Interviewer: The target is a STAS domain-containing protein from Streptomyces.

Target sequence: MVPSGGHSYEHVSDHVTVVTVVGELDVYTAPNLRELLVELITHGRVYLVLDMTAVDYVDSTGFGVVVGGLKRIRVHDGGMALVVPQERIAKVFRITGLTKVFPIFDTADPAVEFLGREASGVHG

Starting minibinder: MFELLEKVLEVLKAVEDGEIDAYEAVRELIEVAIEFGDDEDAEDLFTILFEIAEYMAKNDEGKTEYLLKKMKKFVKKFYGYDKKIQ

This is the structural model for those sequences.
């Protein structure tokens, strides 16, 4: 049975991958996201935009997977950016202080551009 | 494990003594989880800290009480290690 609310990814450049999460990010769907992030990172995709625009709900397990992904990416000298236009969700990230560790955007295009510059290093 | 728990207890002590507020405590505990947590312990701590942050985002009152309640349950999960805390 496929859980409601899915996620997908698209390699939008040589370095940047956009991961799209839809619906609920909770105890039931977070493990699938964790597995996807691990697979991407293990295969060298270490510049990830996590697009949460279409997320209706995030519980603490979902938040934990996002940060776990960030921690793993940092071990590989990569970068993560979030797309979180929902103030309700963004406020939680601000309370934790994690906005100092990775940027949060309202739309995907600037997040992709940001990570593209990070991955290039020379062409910024 | 012991280093993570020691750091967590230091932050909780500071909260109980009124040295830092709930917001400062959450941010410090996030840093502890990043620096000292292994995969399992860090994920557990992040989960609890986000529960606390969600509570704080929705409630004007009871932030410190809620934080202490949730974190003390986290500490209890280290039963063997609790006995070394005076």
């Amino acid at each position: 049975m496929v859980p409601s609310g899915g996620h997908s990814y698209e390699h939008v450049s040589d370095h940047v991958t956009v991961v799209t999460v839809v619906g609920e990010l909770d105890v039931y769907t977070a493990p699938n996201l964790r597995e996807l992030l691990v697979e991407l990172i293990t295969h060298g995709r270490v510049y990830l935009v996590l697009d949460m625009t279409a997320v209706d709900y995030v519980d603490s397990t979902g938040f934990g997977v996002v940060v776990g992904g960030l921690k793993r990416i940092r071990v590989h000298d990569g970068g993560m950016a979030l797309v979180v236009p929902q103030e309700r969700i963004a406020k939680v990230f601000r309370i934790t202080g994690l906005t100092k560790v990775f940027p949060i955007f309202d739309t995907a295009d600037p997040a992709v551009e940001f990570l593209g510059r990070e991955a290039s290093g020379v062409h910024g | 494990m012991f280093e993570l728990l020691e750091k967590v207890l230091e932050v909780l002590k500071a909260v109980e003594d009124g040295e830092i507020d709930a917001y400062e405590a959450v941010r410090e505990l996030i840093e502890v989880a990043i620096e000292f947590g292994d995969d399992e312990d860090a994920e557990d701590l992040f989960t609890i800290l986000f529960e606390i942050a969600e509570y704080m985002a929705k409630n004007d009152e009871g932030k410190t009480e809620y934080l202490l309640k949730k974190m003390k349950k986290f500490v209890k999960k280290f039963y063997g290690y609790d006995k070394k805390i005076q």

All structures and outcomes here are computed, so the verdicts reflect predictions rather than measured affinities.

The first trial changes the binder's valine 26 to phenylalanine, isoleucine 30 to threonine and glutamate 51 to arginine. What happens?

Designer: Predicted affinity decreases sharply. Originally, Val26 and Ile30 rest against target Thr96, Ile30 also meets target Leu98, and Glu51 hydrogen-bonds to target Ser60. The variant cannot be placed reliably on the target, so the cause is unclear.

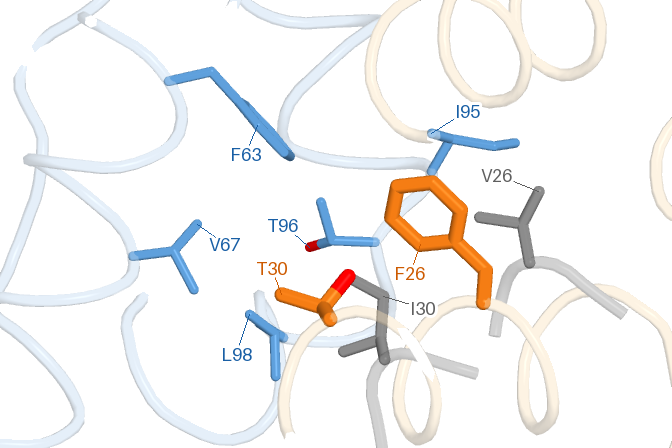
Valine 26 to phenylalanine and isoleucine 30 to threonine near target Thr96 and Leu98, with old side chains gray, new ones orange and target residues blue. Dashes in these pictures mark polar contacts in a single prediction; the description keeps to bonds found in a majority of the models.

Interviewer: What about glutamate 28 to arginine, isoleucine 34 to leucine and aspartate 39 to tyrosine?

Designer: This is a better predicted binder and becomes the incumbent. Ile34 only grazed the target, whereas Leu34 nestles against its Leu70 and Lys71. Tyr39 replaces an idle aspartate and covers target Lys71, Arg72 and Val75, plausibly laying its ring along their hydrocarbon portions. Binder residues 33, 34 and 36 gain backbone hydrogen bonds to that lysine. Position 28 stays uninvolved.

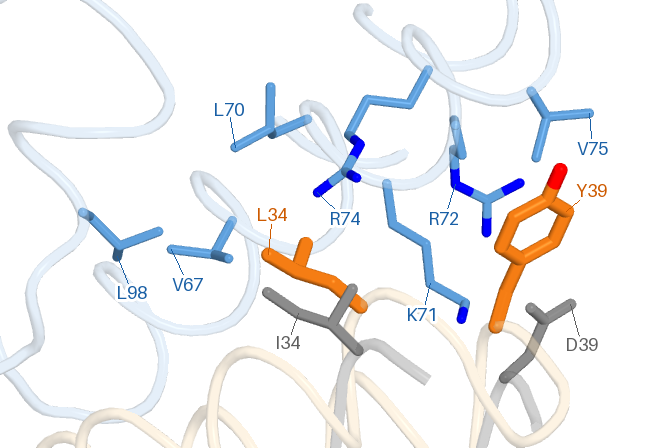
Isoleucine 34 to leucine and aspartate 39 to tyrosine, with target Leu70, Lys71, Arg72 and Val75.

Interviewer: Next come glutamate 35 to lysine, glutamate 43 to arginine and glutamate 51 to aspartate.

Designer: They are expected to hurt badly. None of the new side chains holds a steady contact. Glu43 had a salt bridge with target Arg34 and lay against target Gly64 and Val65, so charge repulsion is a plausible cause. The binder also loses the hydrogen bond from position 51 to target Ser60.

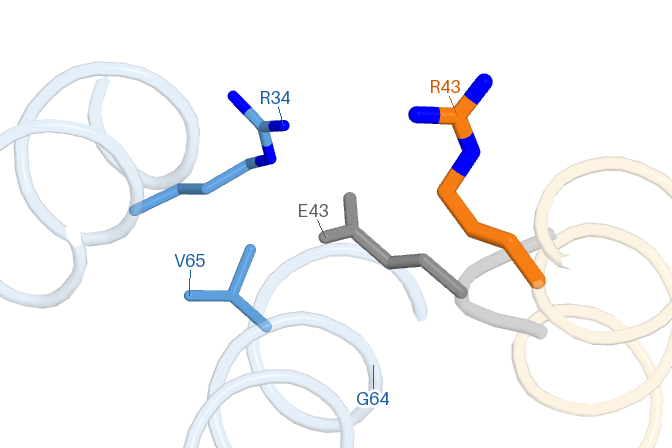
Glutamate 43 to arginine, with target Arg34, Gly64 and Val65.

Interviewer: And methionine 56 to arginine with alanine 57 to leucine?

Designer: The pair is predicted to be harmful. Position 56 only brushes target Ile95 either way, but Leu57 loses the packing and backbone hydrogen bond that alanine made with target Lys91. The larger side chain may shift this part of helix 3.

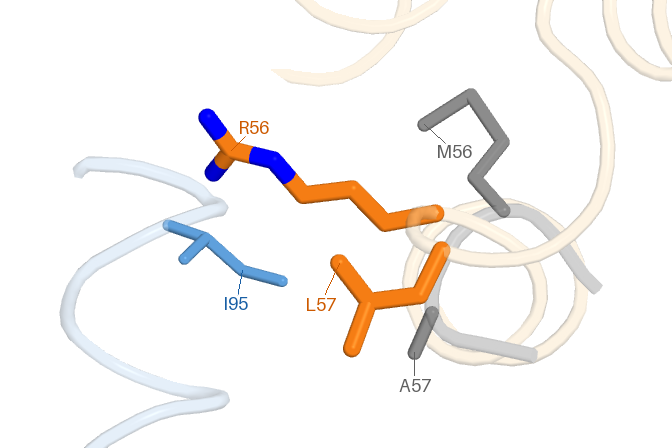
Alanine 57 to leucine and methionine 56 to arginine near target Ile95, with the old binder laid onto the new pose.

Interviewer: How does glutamate 51 to aspartate fare alongside glutamate 54 to leucine?

Designer: Predicted affinity increases, and both edits enter the incumbent. Glu54 held a charge against the target's hydrophobic Phe63 and Val92. Leucine keeps those contacts, probably suits them better, and adds target Ser60. Asp51 gives up its hydrogen bond to that serine, so the bond appears dispensable.

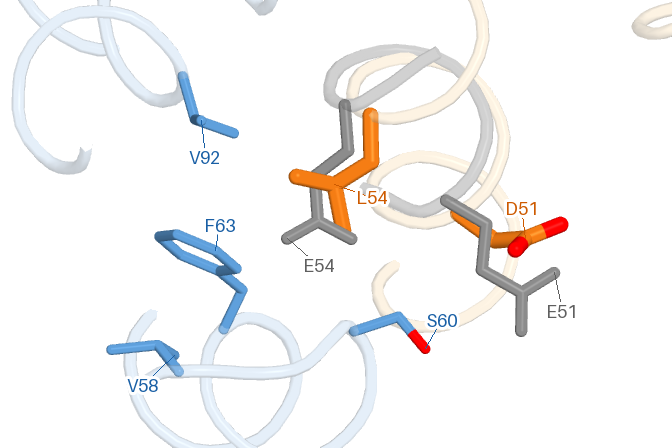
Glutamate 54 to leucine and glutamate 51 to aspartate, with target Ser60, Phe63 and Val92.

Interviewer: Take tyrosine 23 to alanine, tyrosine 39 to glutamate and glutamate 43 to aspartate.

Designer: That gives a poorer predicted binder. Ala23 leaves target Ile95. Glu39 forms a salt bridge with target Arg72 but surrenders tyrosine's wider coverage. Asp43 keeps its negative charge yet loses the bridge to target Arg34, perhaps because it is too short.

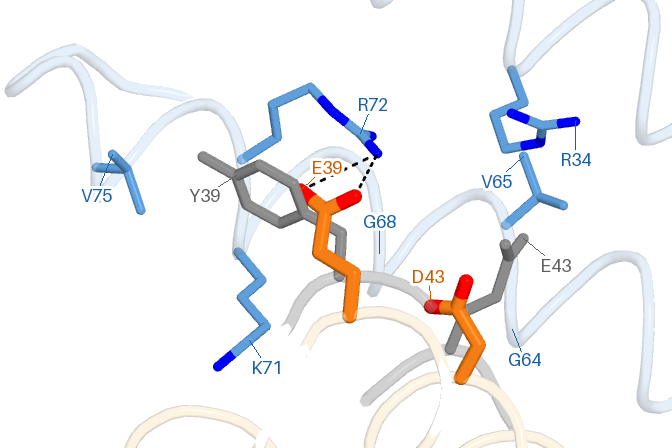
Tyrosine 39 to glutamate and glutamate 43 to aspartate, with target Arg34, Lys71, Arg72 and Val75.

Interviewer: What follows from phenylalanine 2 to serine, tyrosine 23 to glutamate and alanine 33 to glycine?

Designer: The set is expected to help, and all three carry forward. Position 2 makes no lasting contact before or after, Glu23 has less hold on target Ile95 than tyrosine did, and Gly33 keeps the backbone hydrogen bond to target Lys71. Binder Ala57 picks up a backbone bond to target Lys91, but the contacts don't clearly explain the gain.

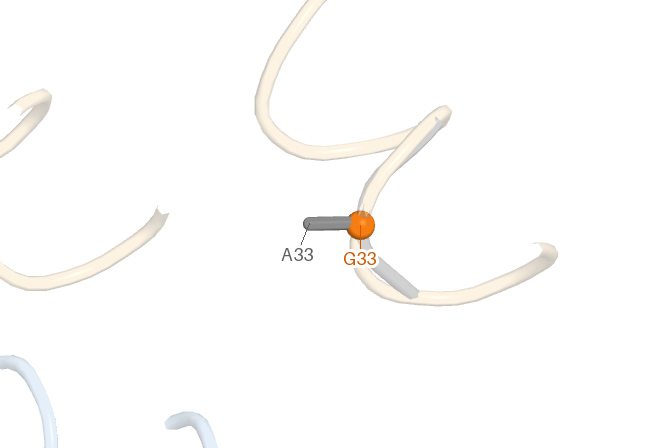
Alanine 33 to glycine, with no target residue close enough to be drawn.

Interviewer: Now glutamate 35 to lysine and phenylalanine 36 to tyrosine?

Designer: They are predicted to be harmless, with no real gain, so the incumbent stays. Position 35 still just skims target Lys71. Position 36 bonds to it through the backbone, which tyrosine supplies equally well.

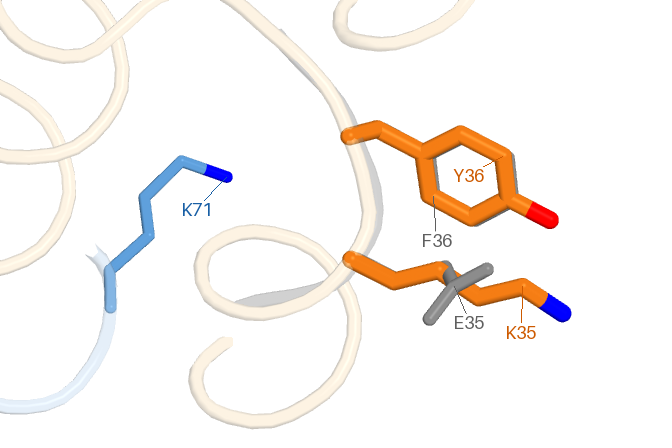
Phenylalanine 36 to tyrosine and glutamate 35 to lysine, with target Lys71.

Interviewer: Consider glutamate 43 to methionine and leucine 54 to serine.

Designer: Predicted affinity decreases steeply. Met43 still lies against target Gly64 and Val65 but cannot form a salt bridge with target Arg34. Small, polar Ser54 loses target Ser60 and Phe63 and hardly reaches target Val92. Either loss could account for the drop.

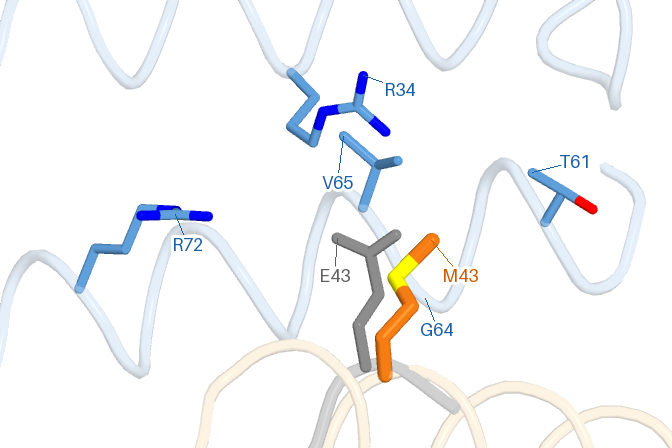
Glutamate 43 to methionine, with target Arg34, Gly64 and Val65.

Interviewer: What of glutamate 31 to methionine, glutamate 43 to histidine and alanine 57 to proline?

Designer: Together they are expected to hurt. Met31 finds a new contact with target Val101, but His43 trades the salt bridge for glancing contacts. Pro57 loses the backbone bond to target Lys91, possibly by distorting the helix.

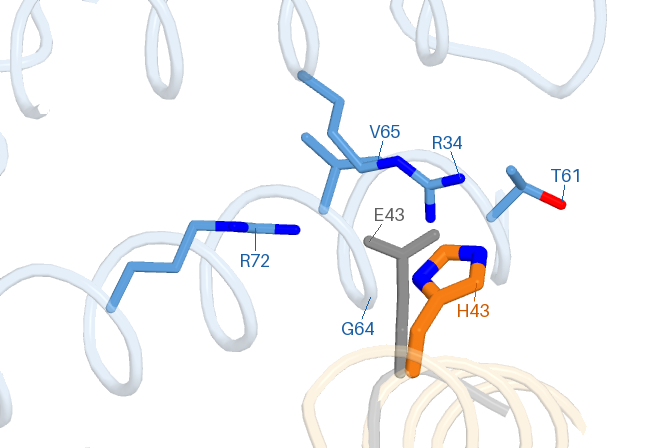
Glutamate 43 to histidine, with target Arg34, Thr61, Gly64 and Val65.

Interviewer: And isoleucine 30 to leucine, glutamate 31 to glutamine and glycine 37 to serine?

Designer: The result is a poorer predicted binder. Leu30 keeps target Leu98 but loses target Thr96, suggesting that shape matters as well as hydrophobicity. Gln31 only edges up to target Val101. Ser37 retains its backbone bond to target Lys71, though binder Phe36 loses its own.

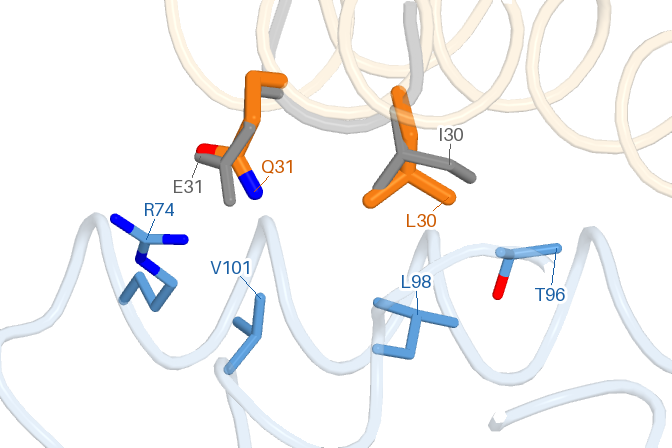
Isoleucine 30 to leucine and glutamate 31 to glutamine, with target Thr96, Leu98 and Val101.

Interviewer: Suppose we make glutamate 23 to threonine, tyrosine 39 to arginine and glutamate 43 to arginine.

Designer: That is predicted to be harmful. Position 23 remains marginal, while both arginines lose their predecessors' contacts. The target presents Arg34, Lys71 and Arg72 here and probably repels added positive charge.

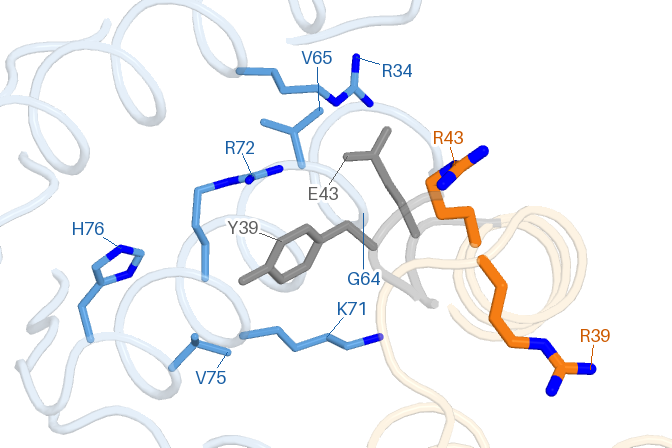
Glutamate 43 to arginine and tyrosine 39 to arginine, with target Arg34, Lys71 and Arg72.

Interviewer: How about arginine 27 to glutamine, glutamate 31 to proline and glutamate 43 to lysine?

Designer: Predicted affinity decreases. Gln27 keeps arginine's contacts with target Thr96 and Gly97 and adds a hydrogen bond to the backbone of target Ile95. However, Lys43 forfeits the salt bridge and its packing, and Pro31, though it has no steady contact, may strain helix 2.

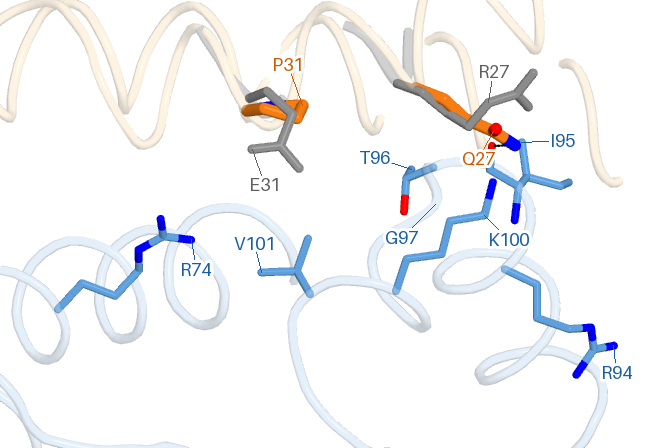
Arginine 27 to glutamine and glutamate 31 to proline, with target Ile95, Thr96 and Gly97.

Interviewer: What happens with phenylalanine 50 to valine, alanine 53 to glutamate and methionine 56 to leucine?

Designer: This is a much poorer predicted binder. Phe50 spans the target's Ser60, Phe63, Val67, Val92, Phe93, Thr96 and Leu98. Valine reaches only Ser60 and Phe63, probably leaving the hydrophobic patch underfilled. Glu53 brings a charge against target Ile95 and Thr96, and Leu56 loses methionine's faint contact.

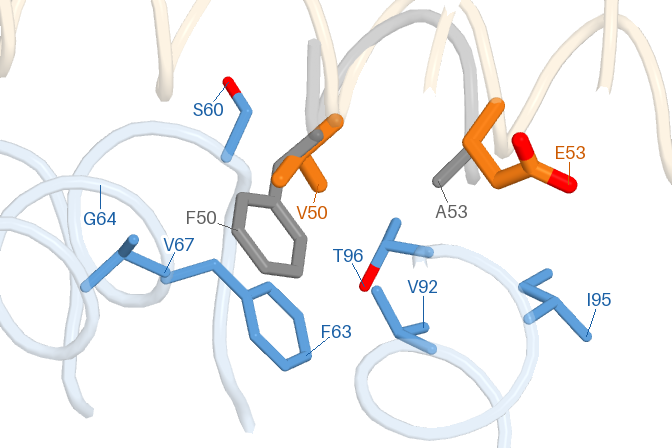
Phenylalanine 50 to valine and alanine 53 to glutamate, with target Phe63, Val67, Val92, Ile95 and Thr96.

Interviewer: And phenylalanine 36 to valine, alanine 53 to leucine and leucine 54 to phenylalanine?

Designer: Predicted affinity is about unchanged, and the incumbent stands. Val36 keeps the backbone bond, Leu53 settles against target Ile95, and Phe54 adds target Asp59 to leucine's contacts. Losses along helix 2, at binder Val26, Arg27 and Leu34, may offset those gains.

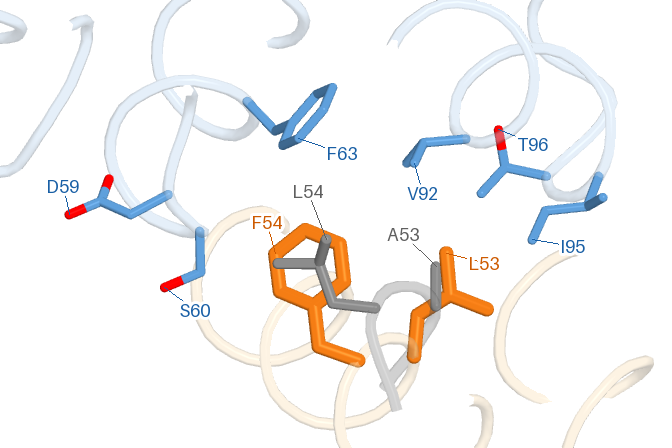
Leucine 54 to phenylalanine and alanine 53 to leucine, with target Asp59, Phe63, Val92 and Ile95.

Interviewer: What about leucine 34 to valine, alanine 53 to arginine and alanine 57 to asparagine?

Designer: They are expected to hurt severely. Leu34 engaged target Leu70 and Lys71, Ala53 sat lightly by target Ile95, and Ala57 bonded to target Lys91. No trustworthy arrangement emerges for the variant, so the damage cannot be traced to one edit.

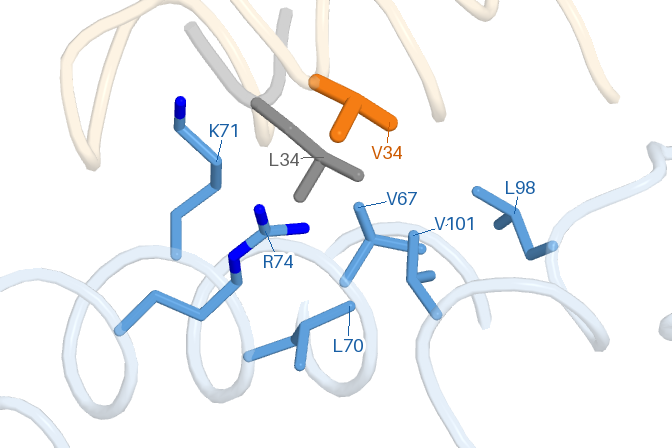
Leucine 34 to valine, with target Val67, Leu70, Lys71 and Leu98.

Interviewer: Which design is best overall?

Designer: The incumbent from the seventh trial, a far better predicted binder than the start, with a confidently modelled interface. It carries Ser2, Glu23, Arg28, Gly33, Leu34, Tyr39, Asp51 and Leu54.

Final sequence: MSELLEKVLEVLKAVEDGEIDAEEAVRRLIEVGLEFGDYEDAEDLFTILFDIALYMAKNDEGKTEYLLKKMKKFVKKFYGYDKKIQ

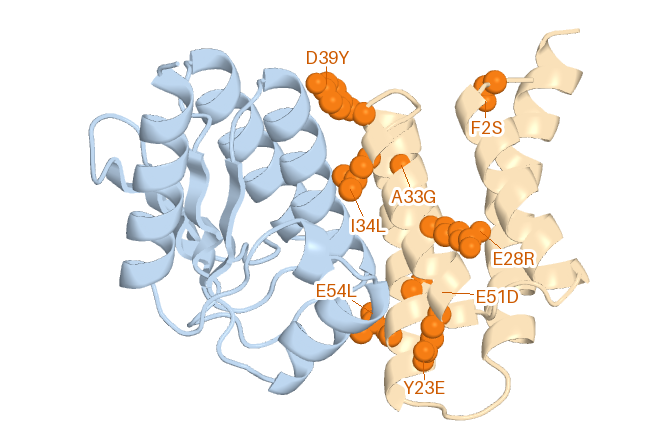
The final complex, with the target pale blue, the binder pale orange and side chains that differ from the start as orange spheres.

Interviewer: So what does this target want from a binder?

Designer: Edits always came in groups, so these preferences are inferences. The predictions favor a large aromatic at binder position 50 and leucine or phenylalanine at 54, covering the target's hydrophobic patch around Phe63 and Val92. Binder Val26 and Ile30 complete that cover near target Thr96 and Leu98.

Around target Lys71, they favor binder Leu34, Tyr39 and backbone hydrogen bonds from positions 33, 34, 36 and 37, with some freedom in the side chain at 36. They also favor glutamate at binder position 43, opposite target Arg34, and alanine at 57, beside target Lys91. Every trial replacing either one lowers predicted affinity.

They disfavor positive charge at binder positions 39 and 43, small side chains at 50 and 54, and probably charged ones at 53 or proline within the contacting helices.